The starting design is an antibody Fv set against a helical surface of its target, a PRP5/DDX46/KHDC4 KH domain-containing protein annotated as an ATP-dependent RNA helicase. Every structure and every effect on binding described here is computed, not measured.

Target: MGEHYEGELEINDFPLNARWKVTHKETLGPISEWTGAAITTRGQFFPSGKVPGPGDRKLYLFIQGPTEQSVNRAKAELKRVLEDITNPN

Starting design: VH: EVQLVESGGGLVQPGGSLRLSCAASGFTISSAWMHWVRQAPGKGLEWVAYISARSGYTSYADSVKGRFTISADTSKNTAYLQMNSLRAEDTAVYYCARTEKSDPTKRALDYWGQGTLVTVSS VL: DIQMTQSPSSLSASVGDRVTITCRASQSIYDDLAWYQQKPGKAPKLLIYSASSLQSGVPSRFSGSRSGTDFTLTISSLQPEDFATYYCQQIFYRPFTFGQGTKVEIK

The two are predicted to dock like this:
Amino acid sequence: MGEHYEGELEINDFPLNARWKVTHKETLGPISEWTGAAITTRGQFFPSGKVPGPGDRKLYLFIQGPTEQSVNRAKAELKRVLEDITNPN
Amino acid sequence: EVQLVESGGGLVQPGGSLRLSCAASGFTISSAWMHWVRQAPGKGLEWVAYISARSGYTSYADSVKGRFTISADTSKNTAYLQMNSLRAEDTAVYYCARTEKSDPTKRALDYWGQGTLVTVSS
Amino acid sequence: DIQMTQSPSSLSASVGDRVTITCRASQSIYDDLAWYQQKPGKAPKLLIYSASSLQSGVPSRFSGSRSGTDFTLTISSLQPEDFATYYCQQIFYRPFTFGQGTKVEIK
């Protein structure tokens, strides 16, 4: 069964350590495993005050899965990782 | 036939340590996530932790983070729960359970062991 | 964390009755809801996964349904072996929380 559902999670404006963590295969692998979704990094990083050129996009994660649940699980897990790094307690 | 058998429960003093084992048969734990779920006497169920035995990825409930460590030994087809700095509120029957990896539409604890009792008391 | 509020806490019923137990999630979990049966002194047993899918070997009198964040377990005709405590669990994202349980007792 191929990937039939898609989702995106913009990450450009998160801190460097958060962006690094959620694009690293040691993070993405386990999340893809549990959720059933494939996660790839797309776009380019643009610092504050810079605007993407025509055809360019700010950094985001592209999420594909065989079910809507797979995509929604993955998005939630990725948001958790970003939030844990950005707002540690 | 899928079977999970917990062992290692017992009586331990507060601050002590205990290691639980979950021996699996009828499937290979590398094809599954292994979970620990506990139930205090007369109370409901509480998810504790899981591990993907193949990748080693783990996750824990906040109540046990920093004190408990879940692990797996695929060569022995066994999952473990190392429990340190035990407290009275950790007293419970500890169940291991599995989630099969083959169907992403099925996320549930489809097989459970019979549990092992851990009592933390002075 | 996602909270699962289960109701009622207990109920009394007779053999042959239609029994309904509900679970409400504190946020959307889509269909990532499982139902378990637990008899005293025994491990829980999976009944329903993905909100409405019947686990292999579970009698067809058990069914599950979802409306938004509200989930229902139904036993169409209660049998003597169905007197037990029932738990829902969200398995959408960690921690994978359970409802507090519903005890089904003989009337």

Numbering is sequential along each chain. H: and L: mark the antibody's heavy and light chains, and unprefixed residues belong to the target. Both chains surround Trp34, the heavy chain makes polar contacts with Glu33, and the light chain lies along the helix from Asn72 to Arg80. Each variant is built on, and compared with, the best design so far, called the reference.

The first variant combines H:arginine 54 to tyrosine, L:phenylalanine 92 to histidine and L:phenylalanine 96 to methionine, and predicted affinity falls. In the reference's CDR-L3, L:Phe92 covers Asn72, Arg73 and Ala76, and L:Phe96 meets Trp34, while H:Arg54 has no steady partner. The variant has no reliable pose, so its contacts are unknown.

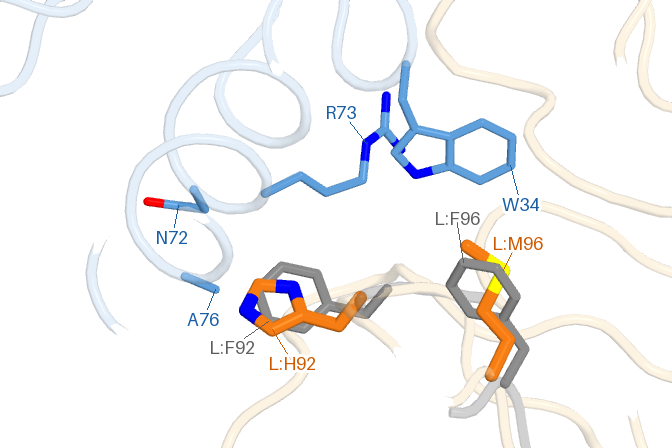
L:Phe92 to histidine and L:Phe96 to methionine, with old side chains gray, new ones orange, and the target's Trp34, Asn72, Arg73 and Ala76 blue. Throughout, dashed lines are the polar contacts of just the one model drawn; the description keeps to bonds found in a majority of the models.

With L:phenylalanine 96 to leucine, the modelled interaction gets weaker. Leucine still touches Trp34, but H:Thr99 no longer does, suggesting that the larger aromatic ring helps seat the tryptophan between the chains.

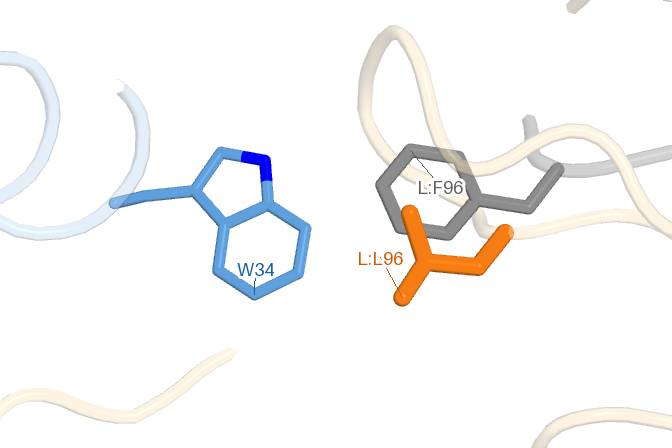
L:Phe96 to leucine beside Trp34.

Mutating H:threonine 105 to tyrosine, H:arginine 107 to tryptophan and L:tyrosine 93 to aspartate makes predicted affinity fall sharply. In the reference's CDR-H3, H:Thr105 only grazes the target, whereas H:Arg107 hydrogen-bonds to the Trp34 backbone. L:Tyr93 rests on Ala76 and Arg80. Added bulk may crowd CDR-H3, but no dependable pose confirms this.

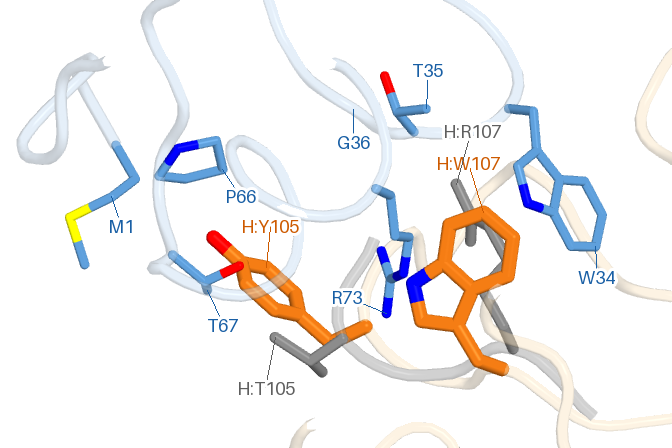
H:Arg107 to tryptophan and H:Thr105 to tyrosine, overlaid on the reference pose near Trp34, Thr67 and Arg73.

Pairing L:phenylalanine 92 to glutamate with L:phenylalanine 96 to leucine weakens the modelled interaction. The rings that met the Asn72 helix and Trp34 are gone, and the placement is uncertain. The leucine is already unfavorable alone, so the glutamate's share is unclear.

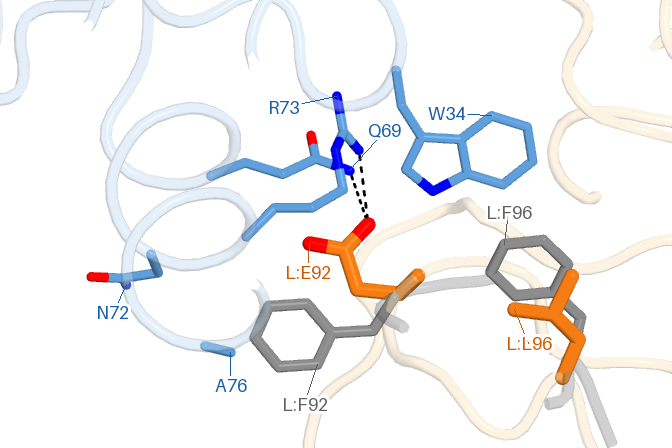
L:Phe92 to glutamate and L:Phe96 to leucine near Trp34, Asn72, Arg73 and Ala76.

For H:arginine 107 to isoleucine, predicted affinity falls. Isoleucine lies against Trp34 and Arg73 and removes a positive charge near the latter, but it cannot hydrogen-bond to the Trp34 backbone. H:Thr99 also loses Trp34, and H:Pro104 loses its backbone bond to Arg73. Arginine's contacts apparently outweigh its charge repulsion.

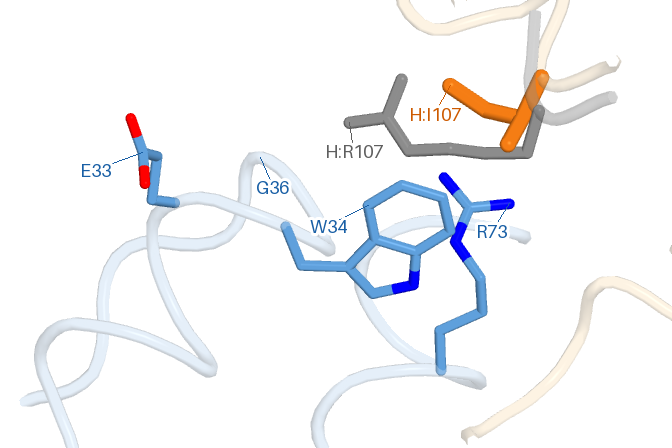
H:Arg107 to isoleucine near Trp34 and Arg73.

Together, H:serine 55 to asparagine, L:aspartate 32 to glutamate and L:phenylalanine 92 to glycine make the modelled interaction much weaker. They alter a hydrogen-bond partner of Glu33, lengthen the salt-bridge partner of Arg73 and remove a ring from the helix. No trustworthy pose emerges, and their effects cannot be separated.

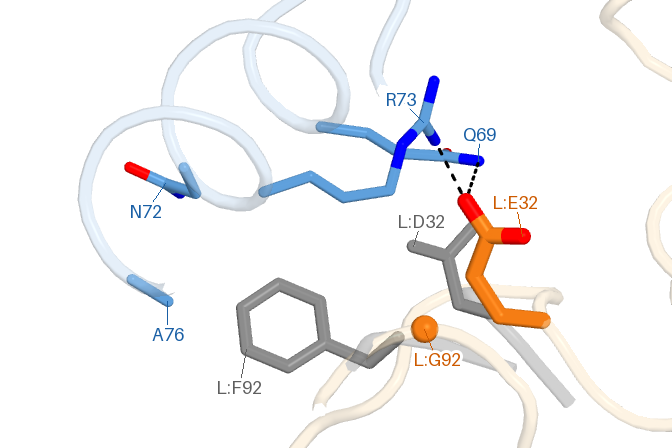
L:Asp32 to glutamate and L:Phe92 to glycine near Gln69, Asn72, Arg73 and Ala76.

After H:threonine 99 to methionine and L:aspartate 32 to tyrosine, predicted affinity falls steeply. The old residues touch Trp34 and pair with Arg73, respectively. Both replacements are larger and tyrosine is uncharged, so crowding or the missing salt bridge may be responsible, though the new arrangement is unresolved.

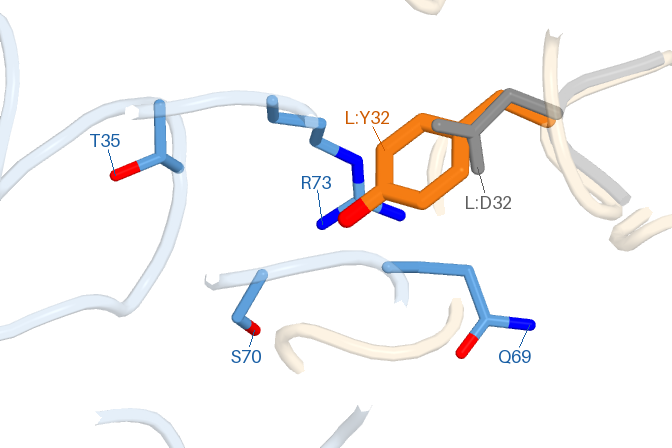
L:Asp32 to tyrosine, overlaid on the reference pose near Gln69, Ser70 and Arg73.

The next variant carries H:lysine 101 to glutamate, H:arginine 107 to leucine and L:aspartate 31 to threonine, and its modelled interaction is far weaker. An acid replaces the lysine that pairs with Glu33, and leucine cannot keep arginine's bond to Trp34. L:Asp31 only brushes Gln69. Repulsion from Glu33 is plausible, but the pose is too uncertain to show it.

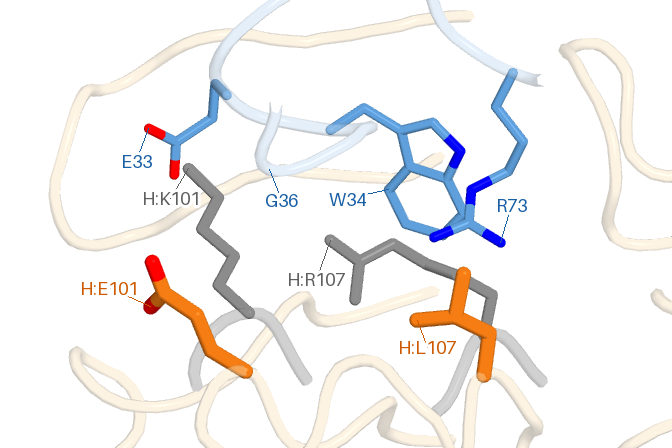
H:Arg107 to leucine and H:Lys101 to glutamate near Glu33, Trp34 and Arg73.

Changing L:tyrosine 30 to threonine in CDR-L1 lowers predicted affinity. Either residue sits against Asn72, so the contacts do not explain the loss, although threonine offers less surface.

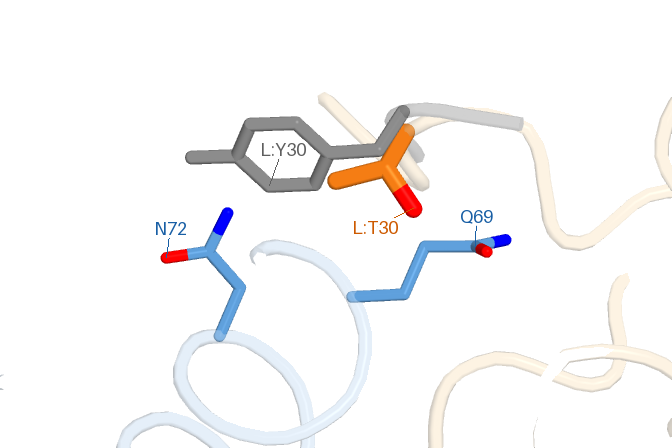
L:Tyr30 to threonine beside Gln69 and Asn72.

With H:tryptophan 33 to lysine and L:arginine 94 to leucine, the modelled interaction weakens. Lysine hydrogen-bonds to the Glu33 backbone but gives up the ring's contact with Trp34. Leucine reaches Trp34, losing the salt bridge to Glu77 and the backbone bond to Arg80. H:Ser55, H:Thr99 and H:Pro104 also lose contacts, and new packing on Glu33 and Gln69 seems not to compensate.

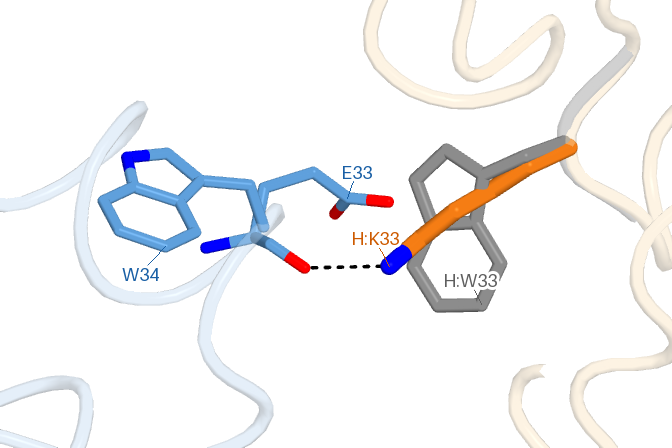
H:Trp33 to lysine beside Glu33 and Trp34, with the old binder overlaid on the new pose.

Mutating H:arginine 54 to leucine leaves predicted affinity about the same. Neither side chain at this CDR-H2 position engages the target steadily, and the starting design remains the reference.

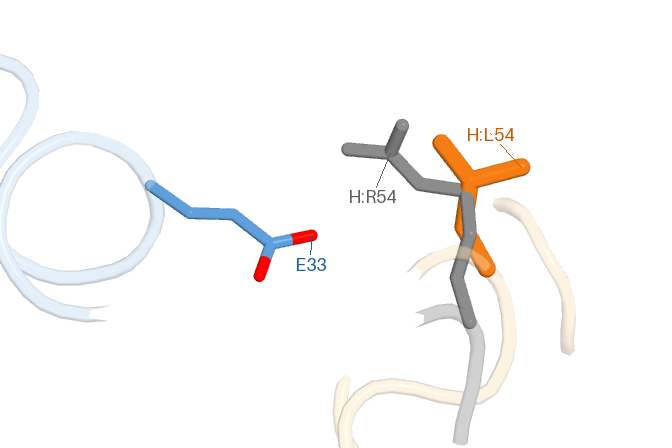
H:Arg54 to leucine, shown with Glu33.

With L:isoleucine 91 to threonine, the modelled interaction gets stronger. Nonpolar contact with Trp34 gives way to a hydrogen bond from this CDR-L3 residue's backbone, perhaps because the smaller side chain allows a closer approach. This variant becomes the reference.

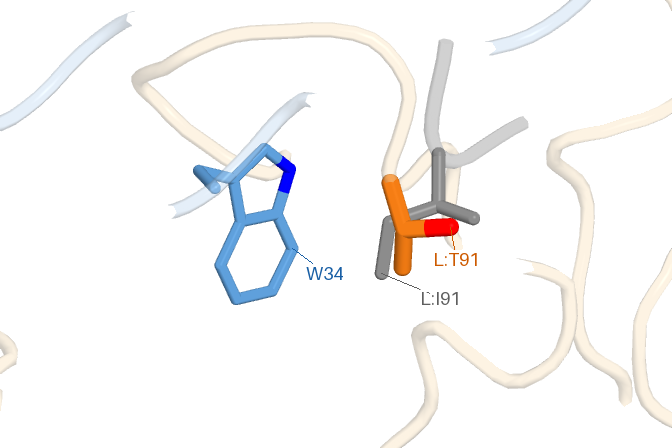
L:Ile91 to threonine beside Trp34.

Adding L:aspartate 32 to glutamate and L:phenylalanine 92 to valine makes predicted affinity fall. Glutamate keeps the bonds that aspartate now makes to Gln69 and Arg73, and L:Ser50 gains one to Gln69. Valine, however, merely skims Ala76 and Glu77. Lost helix coverage is the likelier cause, though neither mutation is tested alone.

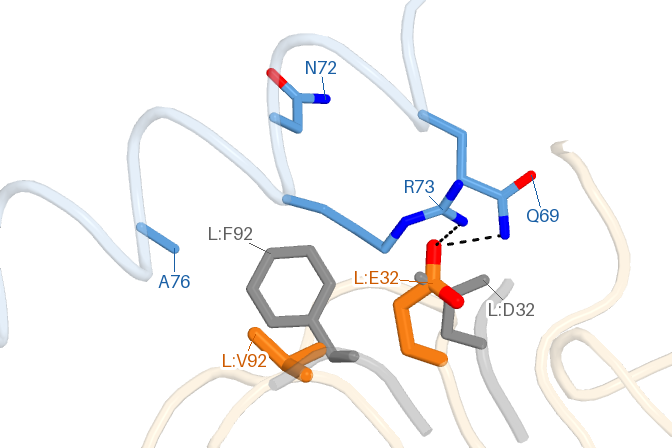
L:Asp32 to glutamate and L:Phe92 to valine near Gln69, Asn72, Arg73 and Ala76.

Combining L:phenylalanine 92 to leucine with L:tyrosine 93 to glutamate gives a weaker modelled interaction. Leucine holds Arg73 and Ala76 but leaves Asn72. Glutamate stays against Glu77 and Arg80 but leaves Ala76, and its charge may sit poorly beside Glu77.

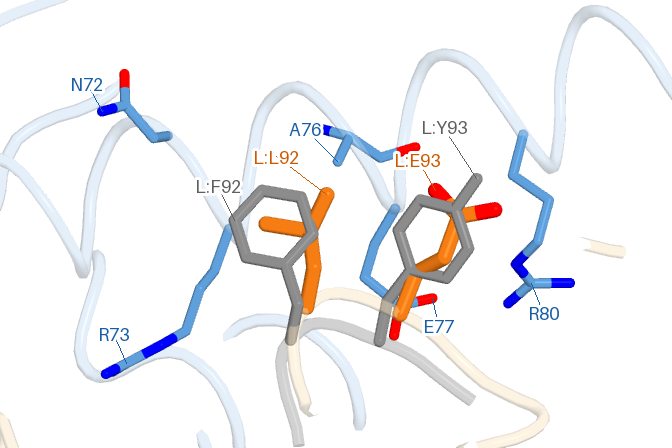
L:Phe92 to leucine and L:Tyr93 to glutamate near Asn72, Arg73, Ala76, Glu77 and Arg80.

For H:aspartate 103 to serine with L:tyrosine 93 to threonine, predicted affinity rises. The contacts do not account for it: neither H:Asp103 nor its replacement has a steady partner, threonine only grazes the helix that tyrosine covered, and L:Phe92 loses Ala76. Both mutations pass into the reference.

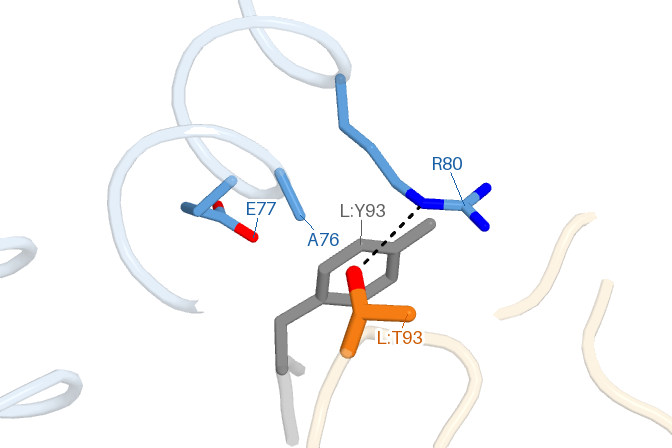
L:Tyr93 to threonine near Ala76, Glu77 and Arg80.

Introducing H:serine 55 to glutamate, L:aspartate 31 to glycine and L:phenylalanine 92 to tyrosine weakens the modelled interaction greatly. Tyrosine adds a hydrogen bond to the Asn72 backbone and regains Ala76, while glycine, like aspartate, hardly reaches Gln69. H:Ser55, which now just brushes Pro30, becomes an acid close to Glu33, and a salt bridge that H:Arg54 makes to Glu33 in this reference disappears. Repulsion is a likely cause, though it is not isolated.

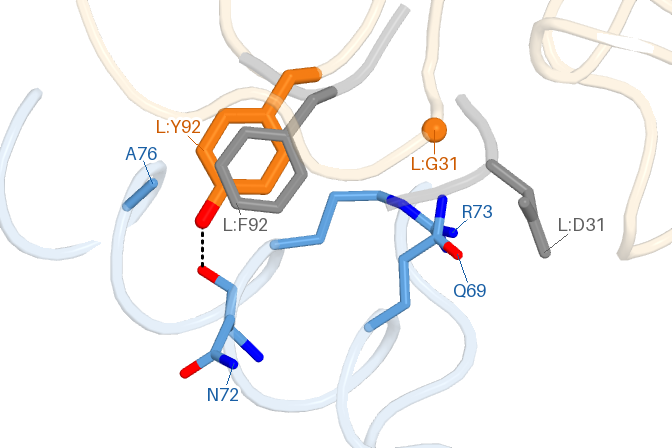
L:Phe92 to tyrosine and L:Asp31 to glycine near Gln69, Asn72, Arg73 and Ala76.

With L:tyrosine 30 to histidine, L:phenylalanine 92 to leucine and L:proline 95 to arginine, predicted affinity rises. Histidine touches only Asn72, whereas tyrosine also hydrogen-bonded to it and reached Glu68 and Gln69. Leucine keeps Arg73 and trades Asn72 for Ala76. Arginine lies against Arg80, which proline scarcely met, despite their like charges. The pose shifts: H:Trp33, H:Ser52 and H:Ser55 gain hydrogen bonds to Glu33, while H:Arg54 loses its salt bridge and H:Tyr50 leaves Trp34. The gain may come from this reseating, but no single mutation can be credited, and all are kept.

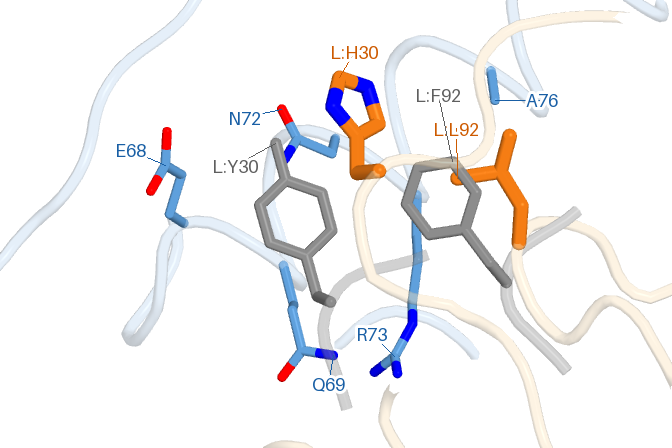
L:Phe92 to leucine and L:Tyr30 to histidine near Glu68, Gln69, Asn72, Arg73 and Ala76.

That variant is the best overall, with predicted affinity far above the start and a confidently modelled interface. Its new residues are H:Ser103, L:His30, L:Thr91, L:Leu92, L:Thr93 and L:Arg95.

Final design: VH: EVQLVESGGGLVQPGGSLRLSCAASGFTISSAWMHWVRQAPGKGLEWVAYISARSGYTSYADSVKGRFTISADTSKNTAYLQMNSLRAEDTAVYYCARTEKSSPTKRALDYWGQGTLVTVSS VL: DIQMTQSPSSLSASVGDRVTITCRASQSIHDDLAWYQQKPGKAPKLLIYSASSLQSGVPSRFSGSRSGTDFTLTISSLQPEDFATYYCQQTLTRRFTFGQGTKVEIK

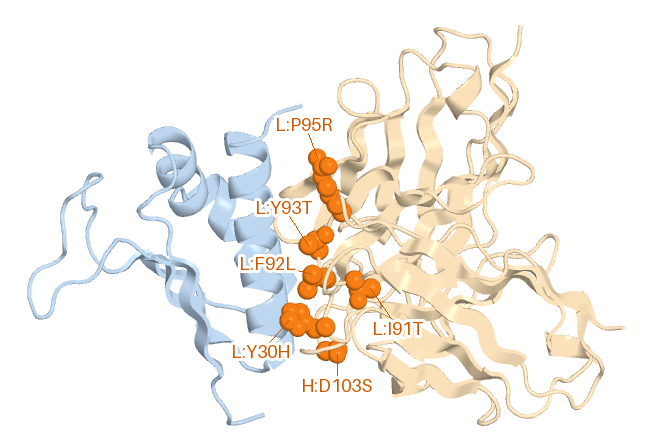
The final complex, with the target pale blue, the binder pale orange and side chains that differ from the start as orange spheres.

The predictions favor a binder that encloses Trp34 with the rings of H:Trp33, H:His35 and L:Phe96, a compact H:Thr99, and H:Arg107 bonding to its backbone. Threonine is preferred to isoleucine at L:91, although its hydrogen bond is not seen in the final pose. Around Glu33, they favor hydrogen-bond donors and positive charge, supplied by H:Trp33, H:Ser52, H:Ser55 and H:Lys101. Variants with an acid at H:55 or H:101 fare much worse, though each carries other mutations.

Along the helix facing the light chain, the favored pattern is an acid at L:32 for Arg73, arginine at L:94 for Glu77, and a sizeable hydrophobic residue, phenylalanine or leucine, at L:92. A ring suits L:30, and L:93 can be small and neutral. The predictions argue against aliphatic replacements at L:96 and H:107 and, on the weaker evidence of combined mutations, against small residues at L:92 or acids at L:93.